Designing a nanobody against an Rha family transcriptional regulator

The site on this Rha family transcriptional regulator from Oscillospiraceae poses a mixed chemical problem. Its helices and loops set leucines, methionine and phenylalanine beside glutamates and other charged residues, and burying a charge without a partner is costly. All structures and binding effects described here are predicted by computer, and none is measured in a laboratory.

Target sequence: MDDIKNYNPAEAETLDSREVAEMVGKQHKHLLRDINGYIENMKQGTEPKVGLSAAELKIEPSEFFIPSTYTDSTGRELPCFLVTKKGCEFIANKLTGEKGTKFTHLISLLFLIH

Starting nanobody: QVQLVETGGGLVQAGGSLRLSCAASGREVNFLPLAWFRQAPGTEREFVALILRHDTTAYADSVKGRFVISRDNDKNMAYLQMNSLKSEDTAIYYCGAFNLNNVRSGNLFDSFAYWGQGTQVTVSS

Numbering runs sequentially along each chain, without an antibody numbering scheme. Edits are always in the binder. Each variant is built on and compared with the reference, the best design so far. The first reference is the starting nanobody, which has no reliable pose on the target.

1. Q: Is predicted binding tighter or looser after L100->I + F109->E, at two CDR3 positions with no established contacts?

A: Neither, really. Branching one side chain differently and making the other acidic leaves the pose uncertain, and the reference stays.

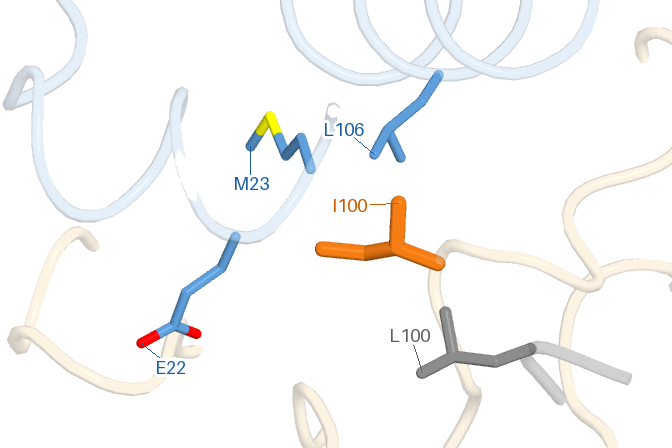
L100->I near target E22, M23 and L106, with the designs superimposed, the old side chain gray, the new one orange and target residues blue. Dashes in these pictures mark polar contacts in a single prediction; the description keeps to bonds found in a majority of the models.

2. Q: Is complex formation favoured or disfavoured by D55->L + L108->F, in CDR2 and CDR3, where neither old residue has a known partner?

A: Disfavoured, in the model. The added hydrophobic surface brings no settled pose, so contacts cannot explain the decline. Both edits are dropped.

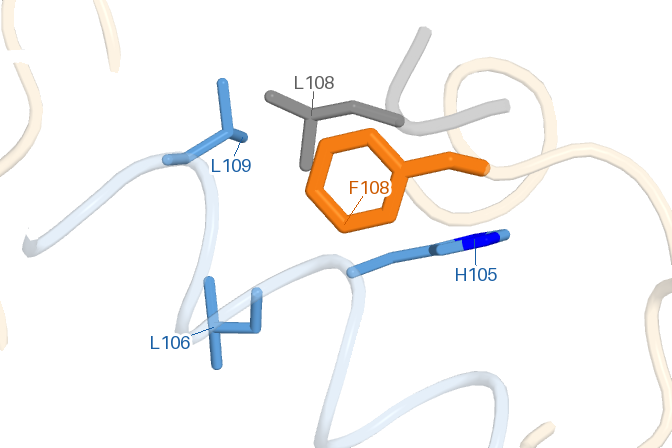
L108->F near target H105, L106 and L109, with the designs superimposed.

3. Q: How does T56->I + Y59->H, at two CDR2 positions without defined contacts, change predicted affinity?

A: It probably lowers it. Both edits remove a hydroxyl, but with the pose still unresolved, neither can be blamed. The reference stands.

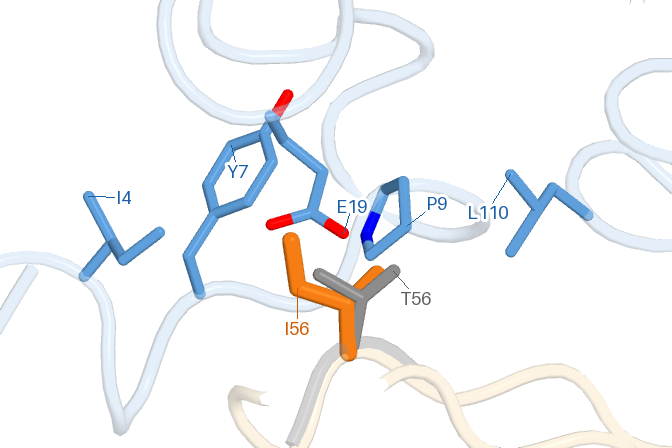
T56->I near target Y7, E19 and L110, with the designs superimposed.

4. Q: Would F98->L + F109->I be worth keeping, given that neither CDR3 ring has an established contact?

A: Not especially; predicted binding barely changes. Aliphatic side chains define the pose no better than the rings, which are retained.

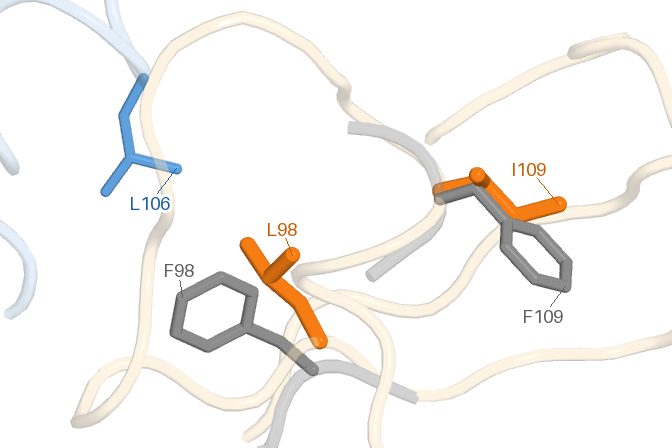
F98->L + F109->I with target L106, the designs superimposed.

5. Q: Tighter or looser after L50->H + L100->F, which replace leucines of unknown contacts in CDR2 and CDR3?

A: Looser, by prediction. No dependable pose emerges to show why, and both leucines stay.

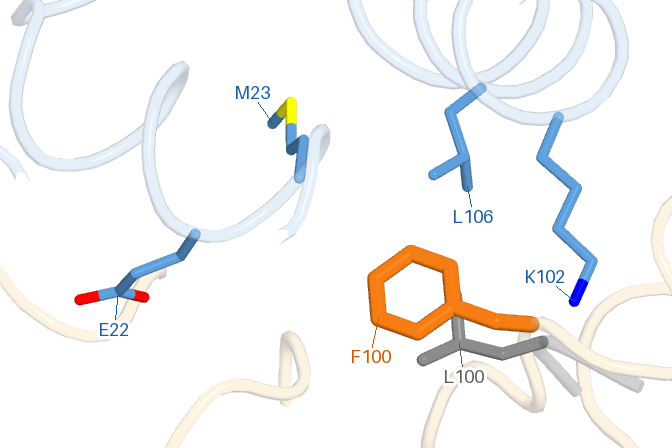
L100->F near target E22, M23, K102 and L106.

6. Q: Does L52->I + S111->W, at CDR2 and CDR3 positions with no assigned partners, favour or disfavour the complex?

A: It is predicted to disfavour it. The binder's placement remains uncertain, leaving the cause open, and the variant is set aside.

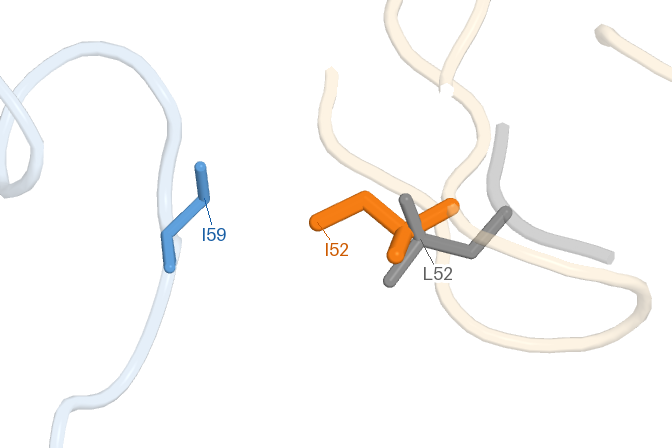
L52->I near target I59, with the designs superimposed.

7. Q: What does L52->F + H54->F, at two CDR2 positions lacking defined contacts, do to affinity?

A: It probably raises it, and this variant becomes the reference. A credible pose appears, with F52 against target E19, M23 and L110. F54 lies against target R18 and E19, and its backbone hydrogen-bonds to E19. The rings plausibly cover both hydrophobic residues and the carbon stems of charged ones, though their separate contributions are unknown.

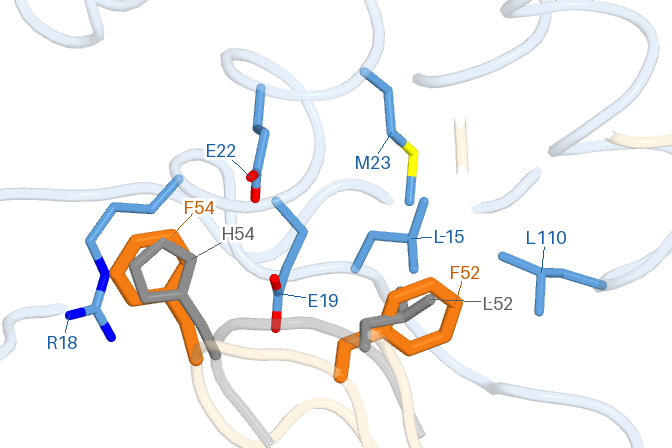
L52->F + H54->F among target R18, E19, E22, M23 and L110.

8. Q: F52 rests on target E19, M23 and L110, while G106 in CDR3 grazes target L109. Is F52->Y + G106->F worth keeping?

A: No, predicted binding declines sharply and the pose becomes unreliable. A hydroxyl may sit poorly beside methionine and leucine, or the loop may need the small, flexible glycine.

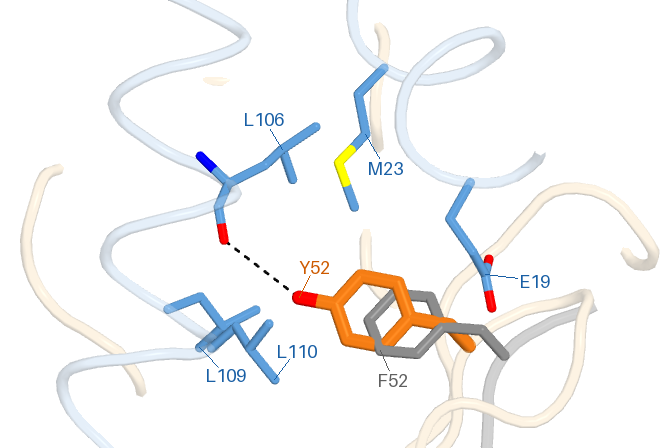
F52->Y near target E19, M23, L106, L109 and L110.

9. Q: In CDR2, T56 lies against target L15 and E19 and hydrogen-bonds to E19 and the D16 backbone, while A58 brushes target A10 and A12. Tighter or looser after T56->V + A58->G?

A: Far looser, in the model, with no stable pose, so both are rejected. Valine matches threonine's shape but lacks its hydroxyl, which suggests that the hydrogen bonds matter. Glycine may also loosen the backbone.

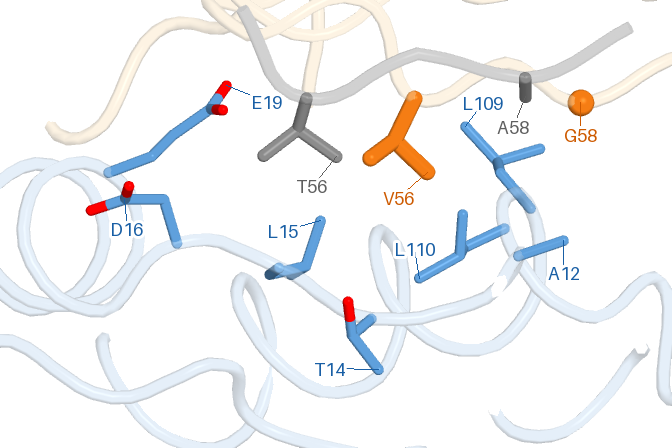
T56->V + A58->G near target A12, L15, D16 and E19.

10. Q: In CDR3, S105 contacts target H105, and L108 contacts target Y7 and L109. Is the complex favoured or disfavoured by S105->A + L108->N?

A: Disfavoured, by prediction, and the reference holds. The pose is no longer clear. Polar asparagine may be a poor substitute in leucine's hydrophobic contacts, although the lost serine hydroxyl could also count.

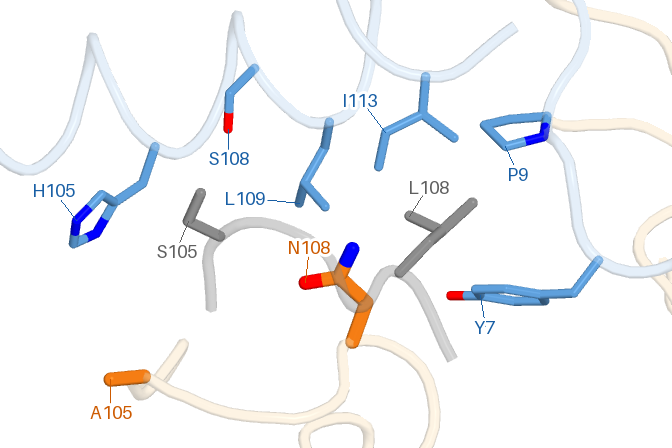
S105->A + L108->N on the reference pose, near target Y7, H105 and L109.

11. Q: R104 in CDR3 only skims target L109. How does R104->G change affinity?

A: It probably lowers it, and the pose turns uncertain, so arginine stays. Such a light contact hardly explains the loss; glycine may make the loop too mobile.

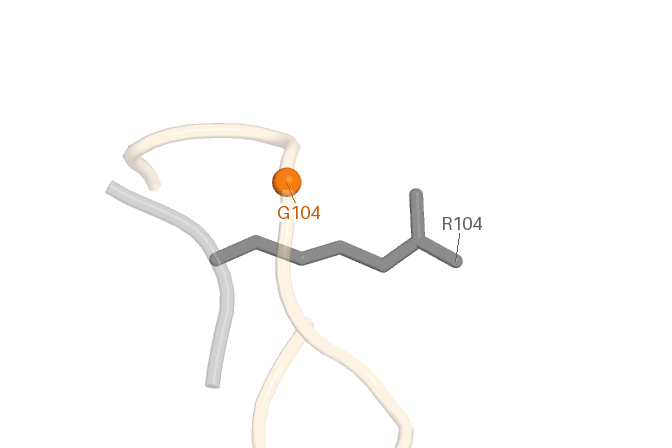
R104->G on the reference pose, with no target residue close enough to draw.

12. Q: Y59 in CDR2 shares a backbone-to-backbone hydrogen bond with target A10. Would Y59->F be worth adopting?

A: Not especially; computed binding hardly moves, and tyrosine is retained. F59 no longer shows that bond and just brushes target I113 and H114. The hydroxyl appears to contribute little.

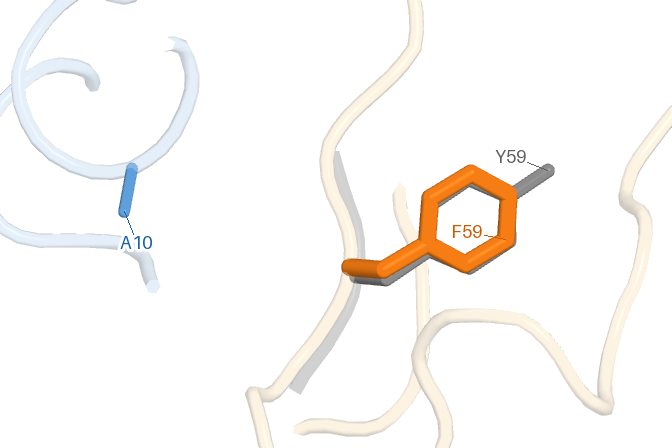
Y59->F near target A10.

13. Q: In CDR3, V103 sits against target H105 and L106, and L108 against target Y7 and L109. Tighter or looser after V103->L + L108->I?

A: Much looser, by prediction, without a trustworthy pose. Both discarded edits preserve hydrophobicity, so side-chain shape probably matters at one or both positions.

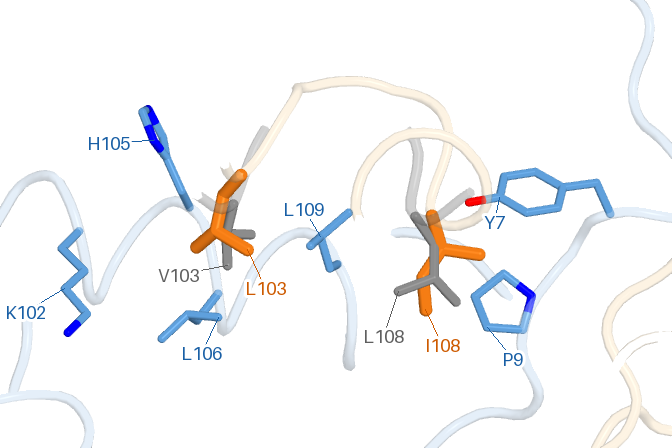
V103->L + L108->I on the reference pose, near target Y7, H105, L106 and L109.

14. Q: S111 in CDR3 makes only glancing contact with target L109. Does S111->Q favour or disfavour complex formation?

A: It strongly favours it in the model, giving a new reference. Q111 now packs against L109. Elsewhere, framework F47 meets target A10, F54 reaches target E22, and Y59 forms a backbone hydrogen bond with target E11. Glutamine's length probably bridges a gap that serine cannot, while its amide tolerates water.

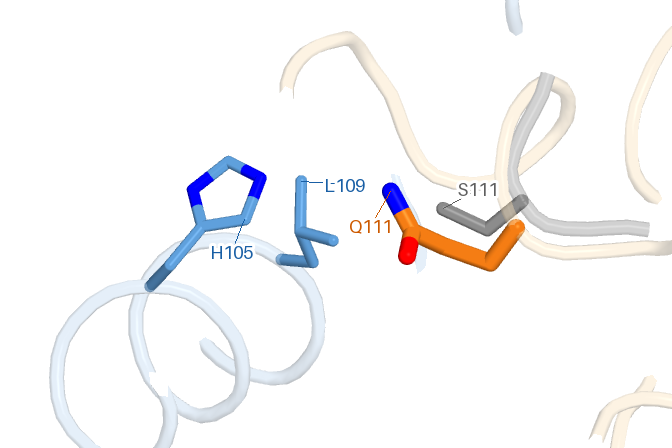
S111->Q near target H105 and L109.

15. Q: F52 covers target E19, M23 and L110, and N107 in CDR3 leans on target Y7. How does F52->L + N107->S change affinity?

A: It probably lowers it, so the reference stays. L52 keeps only E19, and S107 merely grazes target L109. Binder L100 gains target E22 and L106, but the F54 contact with target E22, the V103 contact with target K102 and the Y59 bond to target E11 disappear. Leucine seems too small to span the ring's patch, though the other edit may share responsibility.

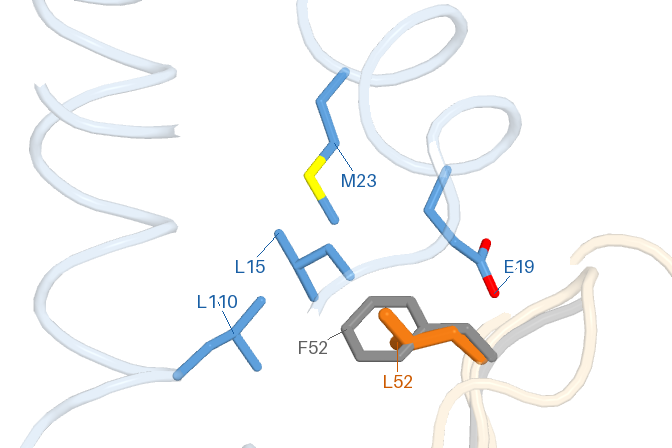
F52->L near target L15, E19, M23 and L110.

16. Q: F54 lies over target R18, E19 and E22, with a backbone hydrogen bond to E19. Is F54->N worth keeping?

A: No, predicted binding falls steeply and the pose is lost. A polar residue might seem suited to charged neighbours, but this single edit suggests that a broad face against their carbon stems matters more.

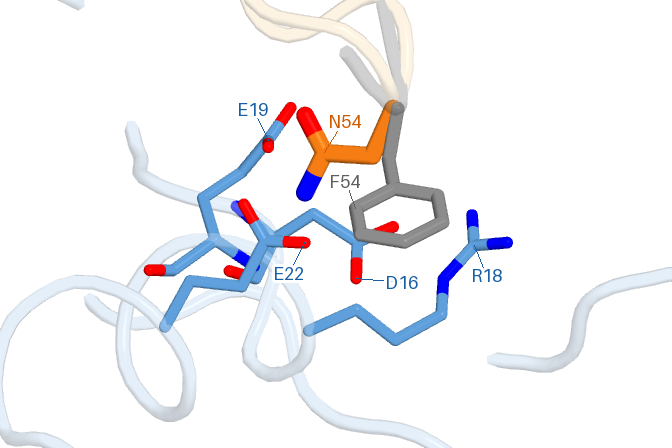
F54->N on the reference pose, near target D16, R18, E19 and E22.

17. Q: F54 has those same contacts, and F109 in CDR3 brushes target K5. Tighter or looser after F54->W + F109->L?

A: Neither, really, in the model, and the reference is unchanged. W54 keeps R18, E19 and the backbone bond, while binder L100 takes over contact with target E22. Binder L109 touches nothing consistently. Another aromatic ring apparently serves at 54, with no evident reward for extra size.

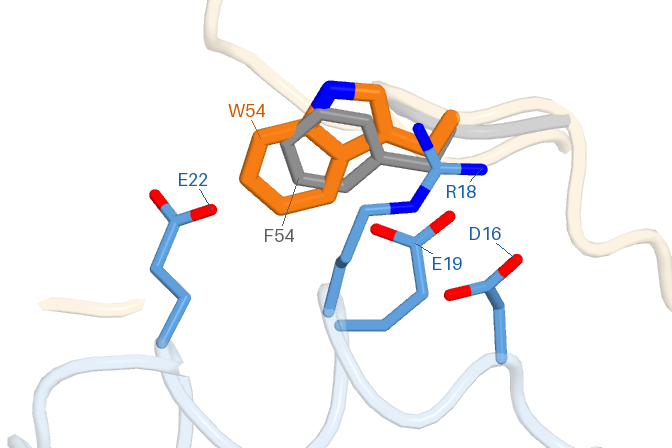
F54->W near target D16, R18, E19 and E22.

18. Q: In CDR2, D55 hydrogen-bonds through its backbone to target E19, and A58 rests on target A12. Is the complex favoured or disfavoured by D55->S + A58->F?

A: Favoured, by prediction, and both edits are kept. S55 preserves the bond, and F58 packs against target E13, L15, L110, F111 and I113. The pose shifts: F47 and L108 meet target I113, and framework D61 meets target H114 and leaves the like-charged E11. F47 loses target A10, and Y59 loses its bond to E11. Filling a hydrophobic patch and removing an acid near E19 could both help.

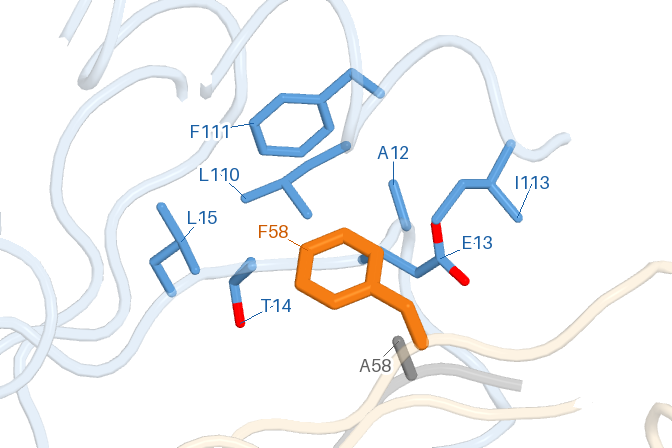
A58->F among target E13, L15, L110, F111 and I113.

The best design overall carries L52->F + H54->F + D55->S + A58->F + S111->Q. It has a confidently modelled interface and is predicted to bind far better than the start.

Final nanobody: QVQLVETGGGLVQAGGSLRLSCAASGREVNFLPLAWFRQAPGTEREFVALIFRFSTTFYADSVKGRFVISRDNDKNMAYLQMNSLKSEDTAIYYCGAFNLNNVRSGNLFDQFAYWGQGTQVTVSS

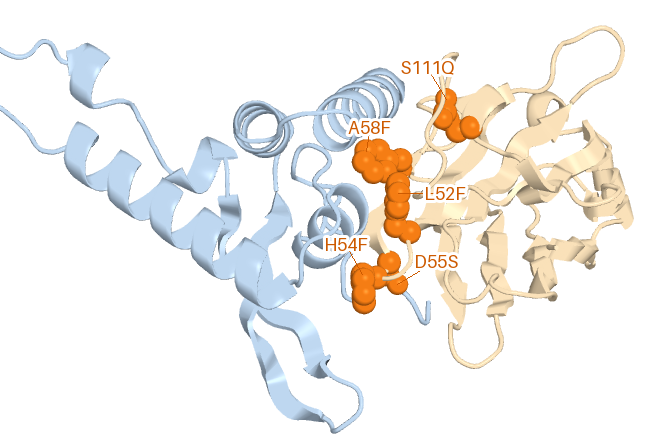
The final complex, with the target pale blue, the binder pale orange and side chains that differ from the start as orange spheres.

The predictions favour an aromatic CDR2 against this target: phenylalanine at 52 over target M23 and L110, phenylalanine or tryptophan at 54 over target R18 and E19, and phenylalanine at 58 against target L15, L110, F111 and I113. Between the rings, binder residues 53 to 56 hydrogen-bond to target E19 through their backbones, supported by the T56 hydroxyl, and neutral serine fits at 55. Salt bridges join binder R53 to target E22 and binder K64 to target E13.

In CDR3, the models favour glutamine at 111 against target L109. They support retaining V103 against target K102 and L106, L108 against target I113, and R104 and G106, whose backbones hydrogen-bond to target H105. Binder F98 and L100 add hydrophobic packing.

The clearest things to avoid are asparagine at 54 and glycine at 104. Paired edits also caution, less conclusively, against leucine or tyrosine at 52, losing the hydroxyl at 56, adding bulk at 106, and reshaping the side chains at 103 and 108.